# Fitting an antibody to transcription factor IIF

A single phenylalanine sits among the many charged residues of this site on general transcription factor IIF subunit 2, from flatworms (Platyhelminthes). Our binder is an antibody Fv.

Target sequence, possibly one domain of the protein: MRREREDVLQDLFKAFERHQYYTFKDLVNLTKQPANYLQEILKEIGVFNSRPPHQNMWELKPEYRHYKEASKD

Starting design: VH: EVQLVESGGGLVQPKGSLKLSCAASGFFFSLYAYNWVRQAPGKGLEWVARIDKDNGKYVTYYADSVKDRFTISRDDSQSMLYLQMNNLKTEDTAMYYCVRGWGYYWGQGTSVTVSS VL: DIQMTQSPASLSASVGETVTITCRASGNAGGRVAWFQQKQGKSPQLLVYNANTLKDGVPSRFSGSGSGTQYSLKINSLQPEDFGSYYCQHRDDTSATFGGGTKLEIK

Predicted structure:
């Protein structure tokens, strides 16, 4: 079952705050989402590394690193 | 600060048309799905239309009451959501809200009155 | 289409009281239920989503619960700013339906 896009994005941004690089399997395990749905989202927010040193790992595109929505405190 | 600002409402005669706009700021517009939700005067909330992404393409859904009369669309490059409303009826009279996702953020609304 | 029957339609309570608003779904909603607050003259605001997840910034005196066909929003220790209208919502992947609303008024 697909989770709401909003919820999946929140989980992914939180995950990338902890580590810069994740394998696709790690991200499937973290989000528990169908592979095709997760890959669609990752293509939008991330870059897939096809070469060393982080081969076969995803990272956020530069524009989304440290992304936080403005909120009132 | 996340903002959604609707515009384009007004008074229109039955069978007329209006196009509503929603300007978004404070977040990456292209990442999310969007909905229009309306509220008739003194009444509750009614979902109207949704635009989402599936496999890199936009997909749209409509409440039965507006199907074939309303068209939801978006322009990710300008961070804009739209609702084209055709063949308007008196029962379409409502405040129309731009909504990110299923209600995570709401605009302030734009009023549409359909009256002779 | 899952219909949401919300009760009560109106409720009077005093500051400091605890109130509960309920929604009954016409079929299994699968926990895809949200709760919204709408103050007079304002747009709705999300309180709770996925039945029991509190939106960031919403006071902890709000809580959601339920599964299957029965869902509730609980407000502990009512504050003056909590008076207004409340709506439940069920959604699937494509559409949503709202409950009829509950008007919460000062006693």
């Amino acid at each position: 079952m697909r989770r709401e896009r909003e919820d999946v994005l929140q989980d992914l941004f939180k995950a990338f705050e902890r580590h810069q690089y994740y394998t696709f399997k790690d991200l499937v395990n973290l989000t528990k989402q169908p592979a095709n749905y997760l890959q669609e989202i990752l293509k939008e927010i991330g870059v897939f590394n096809s070469r060393p040193p982080h081969q076969n790992m995803w990272e956020l595109k530069p524009e989304y690193r440290h992304y936080k929505e403005a909120s009132k405190d | 600060e996340v903002q959604l600002v609707e515009s384009g409402g007004g008074l229109v005669q039955p069978k007329g048309s209006l196009k509503l706009s929603c300007a978004a700021s404070g977040f990456f517009f292209s990442l999310y799905a969007y909905n229009w939700v309306r509220q008739a005067p003194g009444k509750g909330l009614e979902w109207v239309a949704r635009i989402d992404k599936d496999n890199g393409k936009y997909v749209t859904y409509y409440a039965d009451s507006v199907k074939d009369r309303f068209t939801i669309s978006r322009d990710d490059s300008q961070s804009m959501l739209y609702l084209q409303m055709n063949n308007l009826k008196t029962e379409d009279t409502a405040m129309y809200y731009c909504v990110r996702g299923w209600g995570y953020y709401w605009g302030q609304g734009t009023s549409v009155t359909v009256s002779s | 289409d899952i219909q949401m029957t919300q009760s009560p339609a109106s409720l009077s309570a005093s500051v400091g009281e605890t109130v509960t608003i309920t929604c009954r779904a016409s079929g299994n909603a699968g926990g895809r239920v949200a709760w919204f607050q709408q103050k007079q003259g304002k747009s709705p605001q999300l309180l709770v989503y996925n039945a029991n997840t509190l939106k960031d910034g919403v006071p902890s005196r709000f809580s959601g619960s339920g599964s299957g066909t029965q869902y509730s929003l609980k407000i502990n220790s009512l504050q003056p700013e909590d008076f207004g209208s409340y709506y439940c919502q069920h959604r699937d992947d494509t559409s949503a339906t709202f409950g009829g609303g509950t008007k919460l008024e000062i006693k």

Every structure and outcome here comes from computation, and none from measurement. Numbering is sequential along each chain. Binder residues are labelled heavy-chain or light-chain, and the rest are the target's. Each variant is built from and compared with the parent, the best design so far.

## The heavy-chain loops and their surroundings

Problem: What happens with heavy-chain Phe28Tyr and Leu31Tyr in CDR-H1, plus light-chain Arg91Lys in CDR-L3?

Solution: The variant greatly underperforms in silico and is dropped. In the parent, heavy-chain Phe28 rests against target Tyr64 and Tyr67, heavy-chain Leu31 meets target Phe13, Glu44, Ile45 and Tyr64, and light-chain Arg91 grazes target Glu4. The variant cannot be placed reliably. Added hydroxyls may suit this largely hydrophobic patch poorly, but no substitution is isolated.

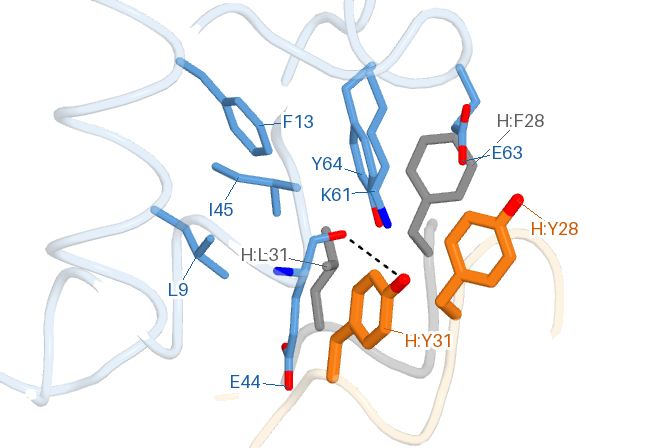
Heavy-chain Phe28Tyr and Leu31Tyr near target Phe13, Ile45 and Tyr64, with old side chains gray, new ones orange and target residues blue. The close-ups each come from a single predicted structure, whose polar contacts are dashed; the discussion ignores those that don't recur across predictions.

Problem: How does heavy-chain Tyr104Trp fare in CDR-H3?

Solution: It roughly matches the parent, which stays. Both rings lie against target Glu6, but tryptophan trades a hydrogen bond to Gln10 for packing against it. Heavy-chain Asp54 also loses its salt bridge to target Arg2.

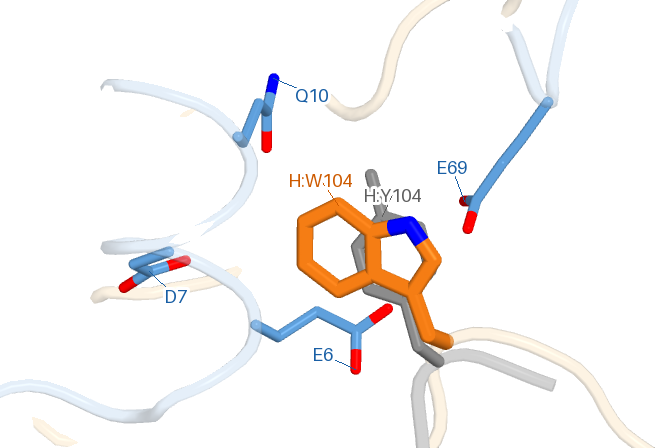
Heavy-chain Tyr104Trp beside target Glu6, Asp7 and Gln10.

Problem: What about heavy-chain Asp54Gln and Gly56Tyr in CDR-H2, with heavy-chain Trp102His in CDR-H3?

Solution: This combination underperforms badly in silico and is discarded. In the parent, the aspartate pairs with target Arg2, the glycine makes a backbone hydrogen bond to Glu40, and the tryptophan packs against and hydrogen-bonds to Glu4. All these contacts are at risk, but without a trustworthy model we cannot tell which matters.

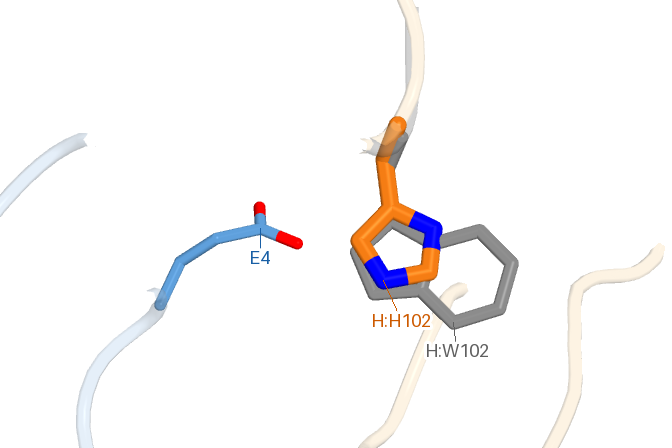
Heavy-chain Trp102His near target Glu4, with the variant overlaid on the parent's pose.

Problem: Suppose we make conservative substitutions across CDR-H1 and CDR-H2: heavy-chain Tyr32Phe, Asp52Glu and Asp54Glu. What follows?

Solution: The variant underperforms in silico, so the parent remains. Phenylalanine keeps the packing against target Glu6 and Leu9 but lacks the hydroxyl that bonds to Glu69. Heavy-chain Asp52 brushes target Arg5 and heavy-chain Asp54 pairs with target Arg2, whereas neither glutamate holds a steady contact. Preserving charge need not preserve geometry.

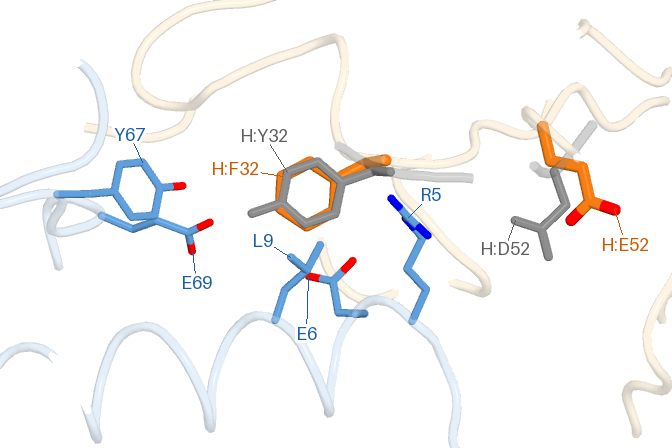
Heavy-chain Tyr32Phe and Asp52Glu with target Arg5, Glu6, Leu9 and Glu69.

Problem: Where do heavy-chain Phe28Pro and Asp54Tyr take us?

Solution: The result is about level, and neither is kept. Proline packs against target Tyr64 and Tyr67 as phenylalanine does, suggesting that aromaticity is optional there. The new tyrosine gives up the Arg2 salt bridge and only skims Glu40. Elsewhere, light-chain Asp56 gains a salt bridge to target Lys14, while heavy-chain Tyr32 loses its bond to target Glu69.

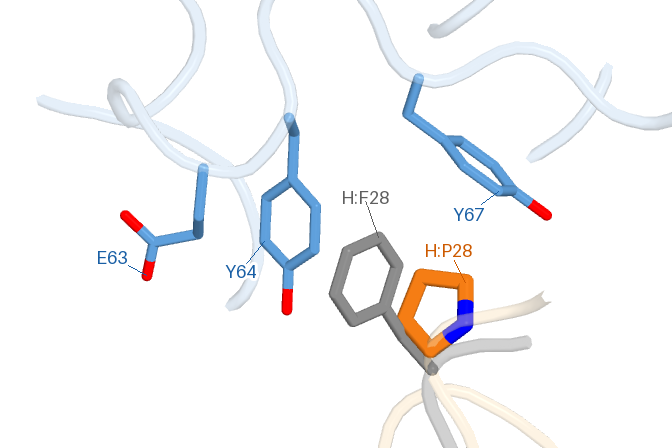
Heavy-chain Phe28Pro beside target Tyr64 and Tyr67.

## CDR-H1 and the patch around target Phe13

Problem: What do you expect from heavy-chain Leu31Trp and Tyr32Phe?

Solution: The pair outperforms in silico, giving a new parent. Tryptophan keeps leucine's contacts with target Phe13, Glu44, Ile45 and Tyr64 and also reaches Leu9 and Tyr67. Phenylalanine retains Glu6 and Leu9 but loses the Glu69 hydrogen bond.

Nearby, heavy-chain Asp52 gains a salt bridge to target Arg2, heavy-chain Lys53 gains a backbone hydrogen bond to target Arg5, and heavy-chain Asp54 escapes the like charge of target Glu40. Heavy-chain Asn55 and Tyr104 lose hydrogen bonds to target Glu40 and Gln10, respectively.

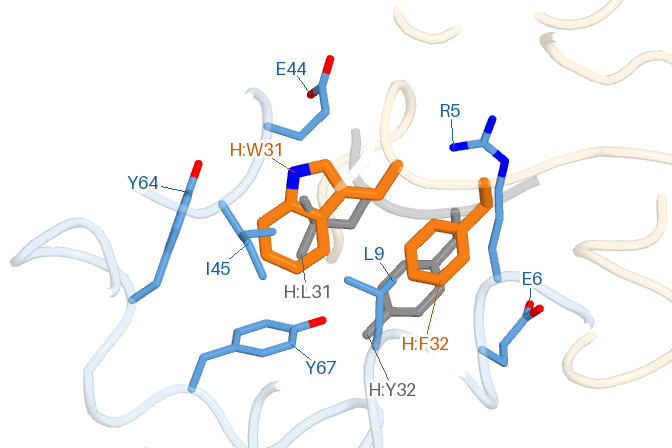
Heavy-chain Leu31Trp and Tyr32Phe among target Leu9, Ile45, Tyr64 and Tyr67.

Problem: What does heavy-chain Trp31Leu do alone?

Solution: It underperforms by a wide margin in silico, so tryptophan stays. Leucine adds a backbone hydrogen bond to target Arg5 but loses Leu9 and Tyr67. Heavy-chain Asp52 loses its salt bridges to target Arg2 and Arg5, and heavy-chain Lys53 its Arg5 bond, although heavy-chain Asn55 regains Glu40. This isolates the tryptophan, whose broad ring probably fills the patch while helping to position CDR-H2.

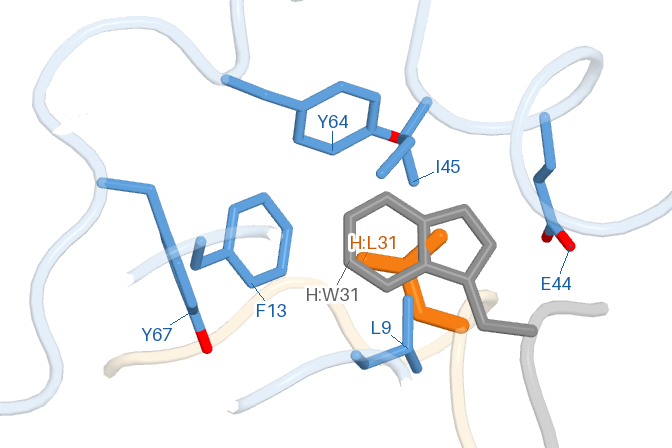
Heavy-chain Trp31Leu facing target Leu9, Phe13 and Tyr67.

Problem: And if heavy-chain Trp31Leu comes with heavy-chain Asp54Tyr?

Solution: Again the variant strongly underperforms in silico and is set aside. Tyrosine packs against target Arg2, where aspartate only grazes Arg2 and Glu40. That apparently cannot offset leucine's smaller footprint and the same lost CDR-H2 bonds.

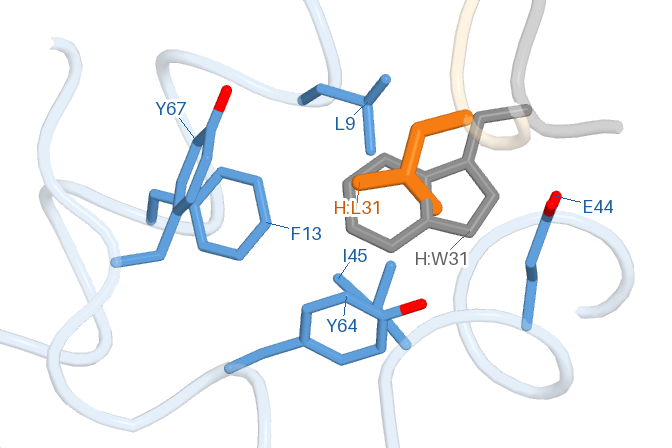
Heavy-chain Trp31Leu with target Phe13, Glu44, Ile45 and Tyr64.

## Around the target's N-terminus

Problem: What comes of heavy-chain Gly101Arg in CDR-H3?

Solution: In silico it underperforms severely, leaving the parent in place. Glycine lightly touches target Glu4 and Glu6, and arginine yields no dependable pose. Its charge complements those glutamates, but there may be no room for its side chain.

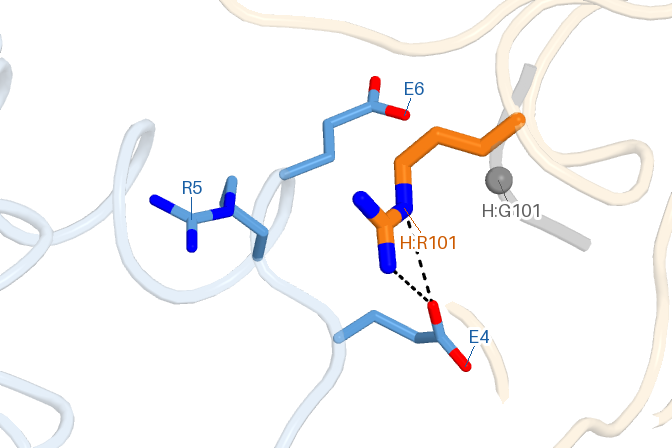
Heavy-chain Gly101Arg near target Glu4, Arg5 and Glu6.

Problem: How does the design respond to light-chain Arg32Leu in CDR-L1?

Solution: It essentially ties with the parent and is not adopted. Either side chain lies against target Met1. Light-chain Tyr49 gains a hydrogen bond to target Asp7, and light-chain Asp93 packs against target Arg2. Perhaps balancing this, heavy-chain Trp102 loses its bond to target Glu4, and heavy-chain Arg50 approaches the like-charged target Arg2.

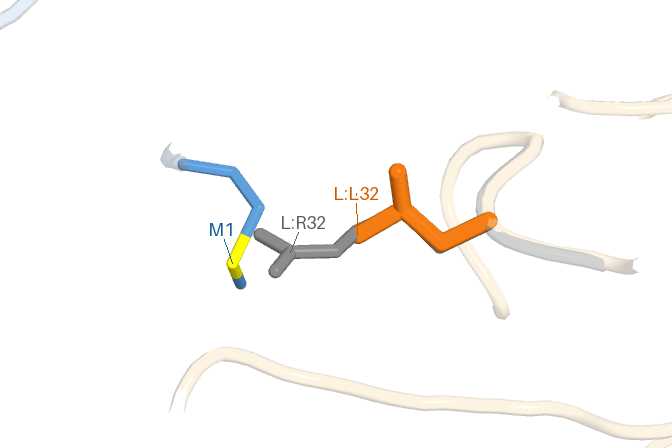
Light-chain Arg32Leu beside target Met1, with the parent overlaid on the new pose.

Problem: What is the effect of heavy-chain Ala33Gly in CDR-H1?

Solution: The variant underperforms sharply in silico, and alanine stays. Alanine only brushes target Glu4 and Arg5, yet glycine leaves the complex without a credible arrangement. Those contacts explain little, though the methyl group may support the loop's shape.

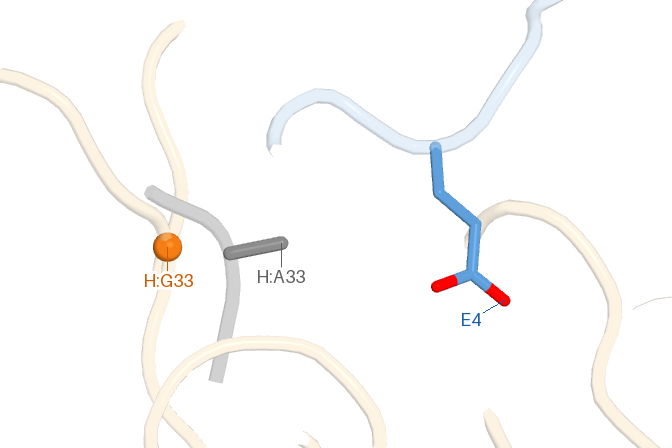
Heavy-chain Ala33Gly near target Glu4.

Problem: What would you predict for light-chain Asp93Tyr in CDR-L3?

Solution: It outperforms in silico and becomes the parent. Aspartate grazes target Met1 and Arg2, while tyrosine grazes only Arg2, so the contacts do not account for the gain.

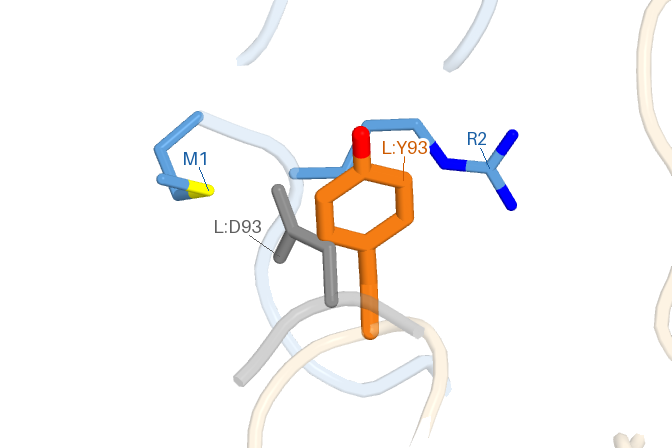
Light-chain Asp93Tyr beside target Met1 and Arg2.

## CDR-H3 and its neighbours

Problem: What if heavy-chain Tyr104Ile joins light-chain Tyr49Phe, in the framework, and light-chain Tyr93Asp?

Solution: The set underperforms heavily in silico and is rejected. Heavy-chain Tyr104 and light-chain Tyr49 both hydrogen-bond to target Gln10, whereas their replacements merely skim Glu6 and Asp7, respectively. The pose shifts, and light-chain Asn50 loses its bond to target Asp7. The missing hydroxyls may matter, but the restored aspartate, again grazing Met1 and Arg2, also undoes a favorable substitution.

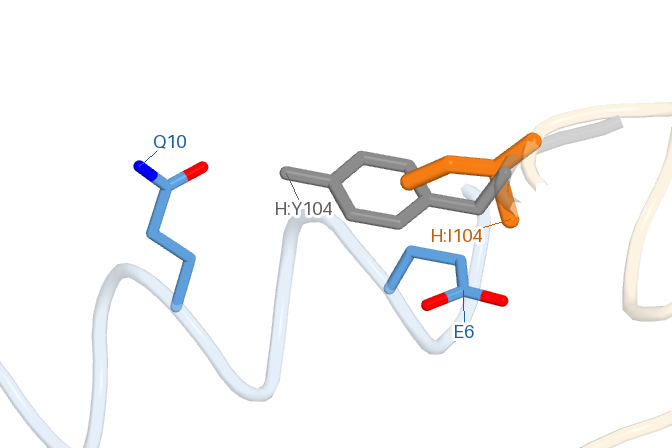
Heavy-chain Tyr104Ile with target Glu6 and Gln10.

Problem: How do heavy-chain Asp52Trp and Gly101Tyr fare together?

Solution: They greatly underperform in silico, and the parent stands. No reliable pose emerges. Tryptophan removes the charge that pairs with target Arg2 and Arg5, while tyrosine, like arginine earlier, adds bulk beside Glu4 and Glu6. Either could be responsible.

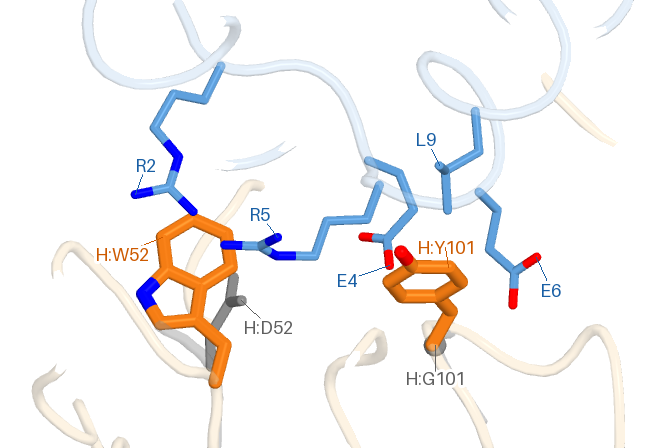
Heavy-chain Asp52Trp and Gly101Tyr near target Arg2, Glu4, Arg5 and Glu6, overlaid on the parent's pose.

Problem: What results from heavy-chain Phe28Pro and Trp102Met with light-chain Asp92Ser in CDR-L3?

Solution: This variant outperforms the parent in silico and is carried forward. Proline preserves the packing against target Tyr64 and Tyr67. Methionine gives up tryptophan's hydrogen bond and packing at Glu4, only brushing Glu4 and Glu6. Neither residue at light-chain position 92 steadily touches the target. These contacts leave the gain unexplained, and no single substitution can claim it.

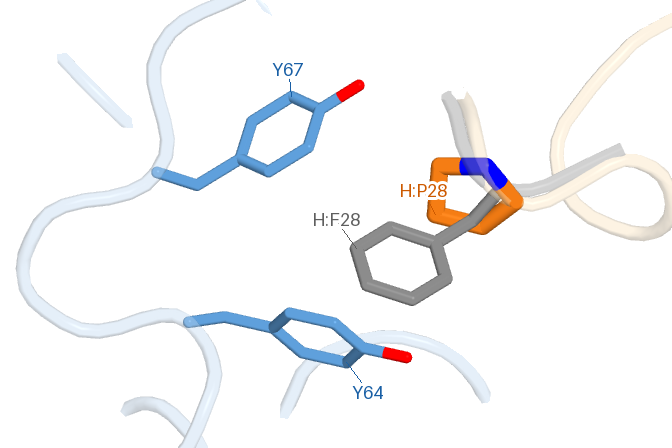
Heavy-chain Phe28Pro against target Tyr64 and Tyr67.

## The whole interface

That variant is the best overall and far outperforms the starting design in silico, with a confidently predicted interface. It carries heavy-chain Phe28Pro, Leu31Trp, Tyr32Phe and Trp102Met, plus light-chain Asp92Ser and Asp93Tyr.

Final design: VH: EVQLVESGGGLVQPKGSLKLSCAASGFPFSWFAYNWVRQAPGKGLEWVARIDKDNGKYVTYYADSVKDRFTISRDDSQSMLYLQMNNLKTEDTAMYYCVRGMGYYWGQGTSVTVSS VL: DIQMTQSPASLSASVGETVTITCRASGNAGGRVAWFQQKQGKSPQLLVYNANTLKDGVPSRFSGSGSGTQYSLKINSLQPEDFGSYYCQHRSYTSATFGGGTKLEIK

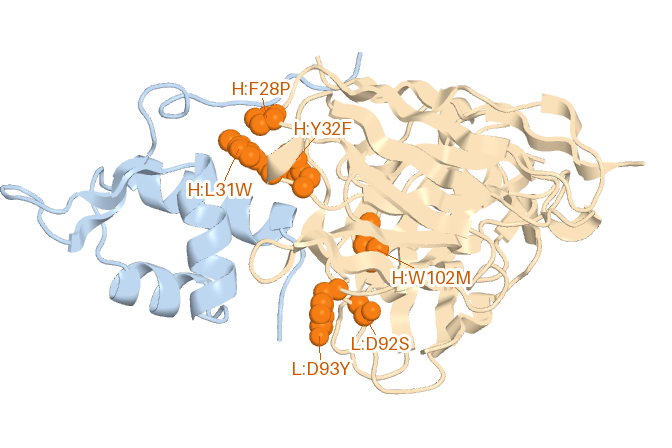
The final complex, with the target pale blue, the binder pale orange and side chains that differ from the start as orange spheres.

So what does this target want? The predictions favor tryptophan at heavy-chain 31, spanning the patch of target Leu9, Phe13, Ile45, Tyr64 and Tyr67. Beside it, they accept proline or phenylalanine at heavy-chain 28 and retain an aromatic ring at heavy-chain 32. They also prefer tyrosine to aspartate at light-chain 93, which packs against target Met1 and Arg2 in the final model.

Around that packing, the favored design matches charges: heavy-chain Asp52 with target Arg2 and Arg5, heavy-chain Lys53 with target Glu44, heavy-chain Arg50 with target Glu4, and heavy-chain Arg100 with target Glu6 and Glu69. Heavy-chain Tyr104 and light-chain Tyr49 and Asn50 supply hydrogen bonds to target Asp7 and Gln10.

The predictions disfavor leucine at heavy-chain 31, glycine at heavy-chain 33 and bulky residues at heavy-chain 101. Less certainly, since the evidence comes from combined substitutions, they argue against replacing heavy-chain Asp52 or stripping the polar groups that face target Gln10.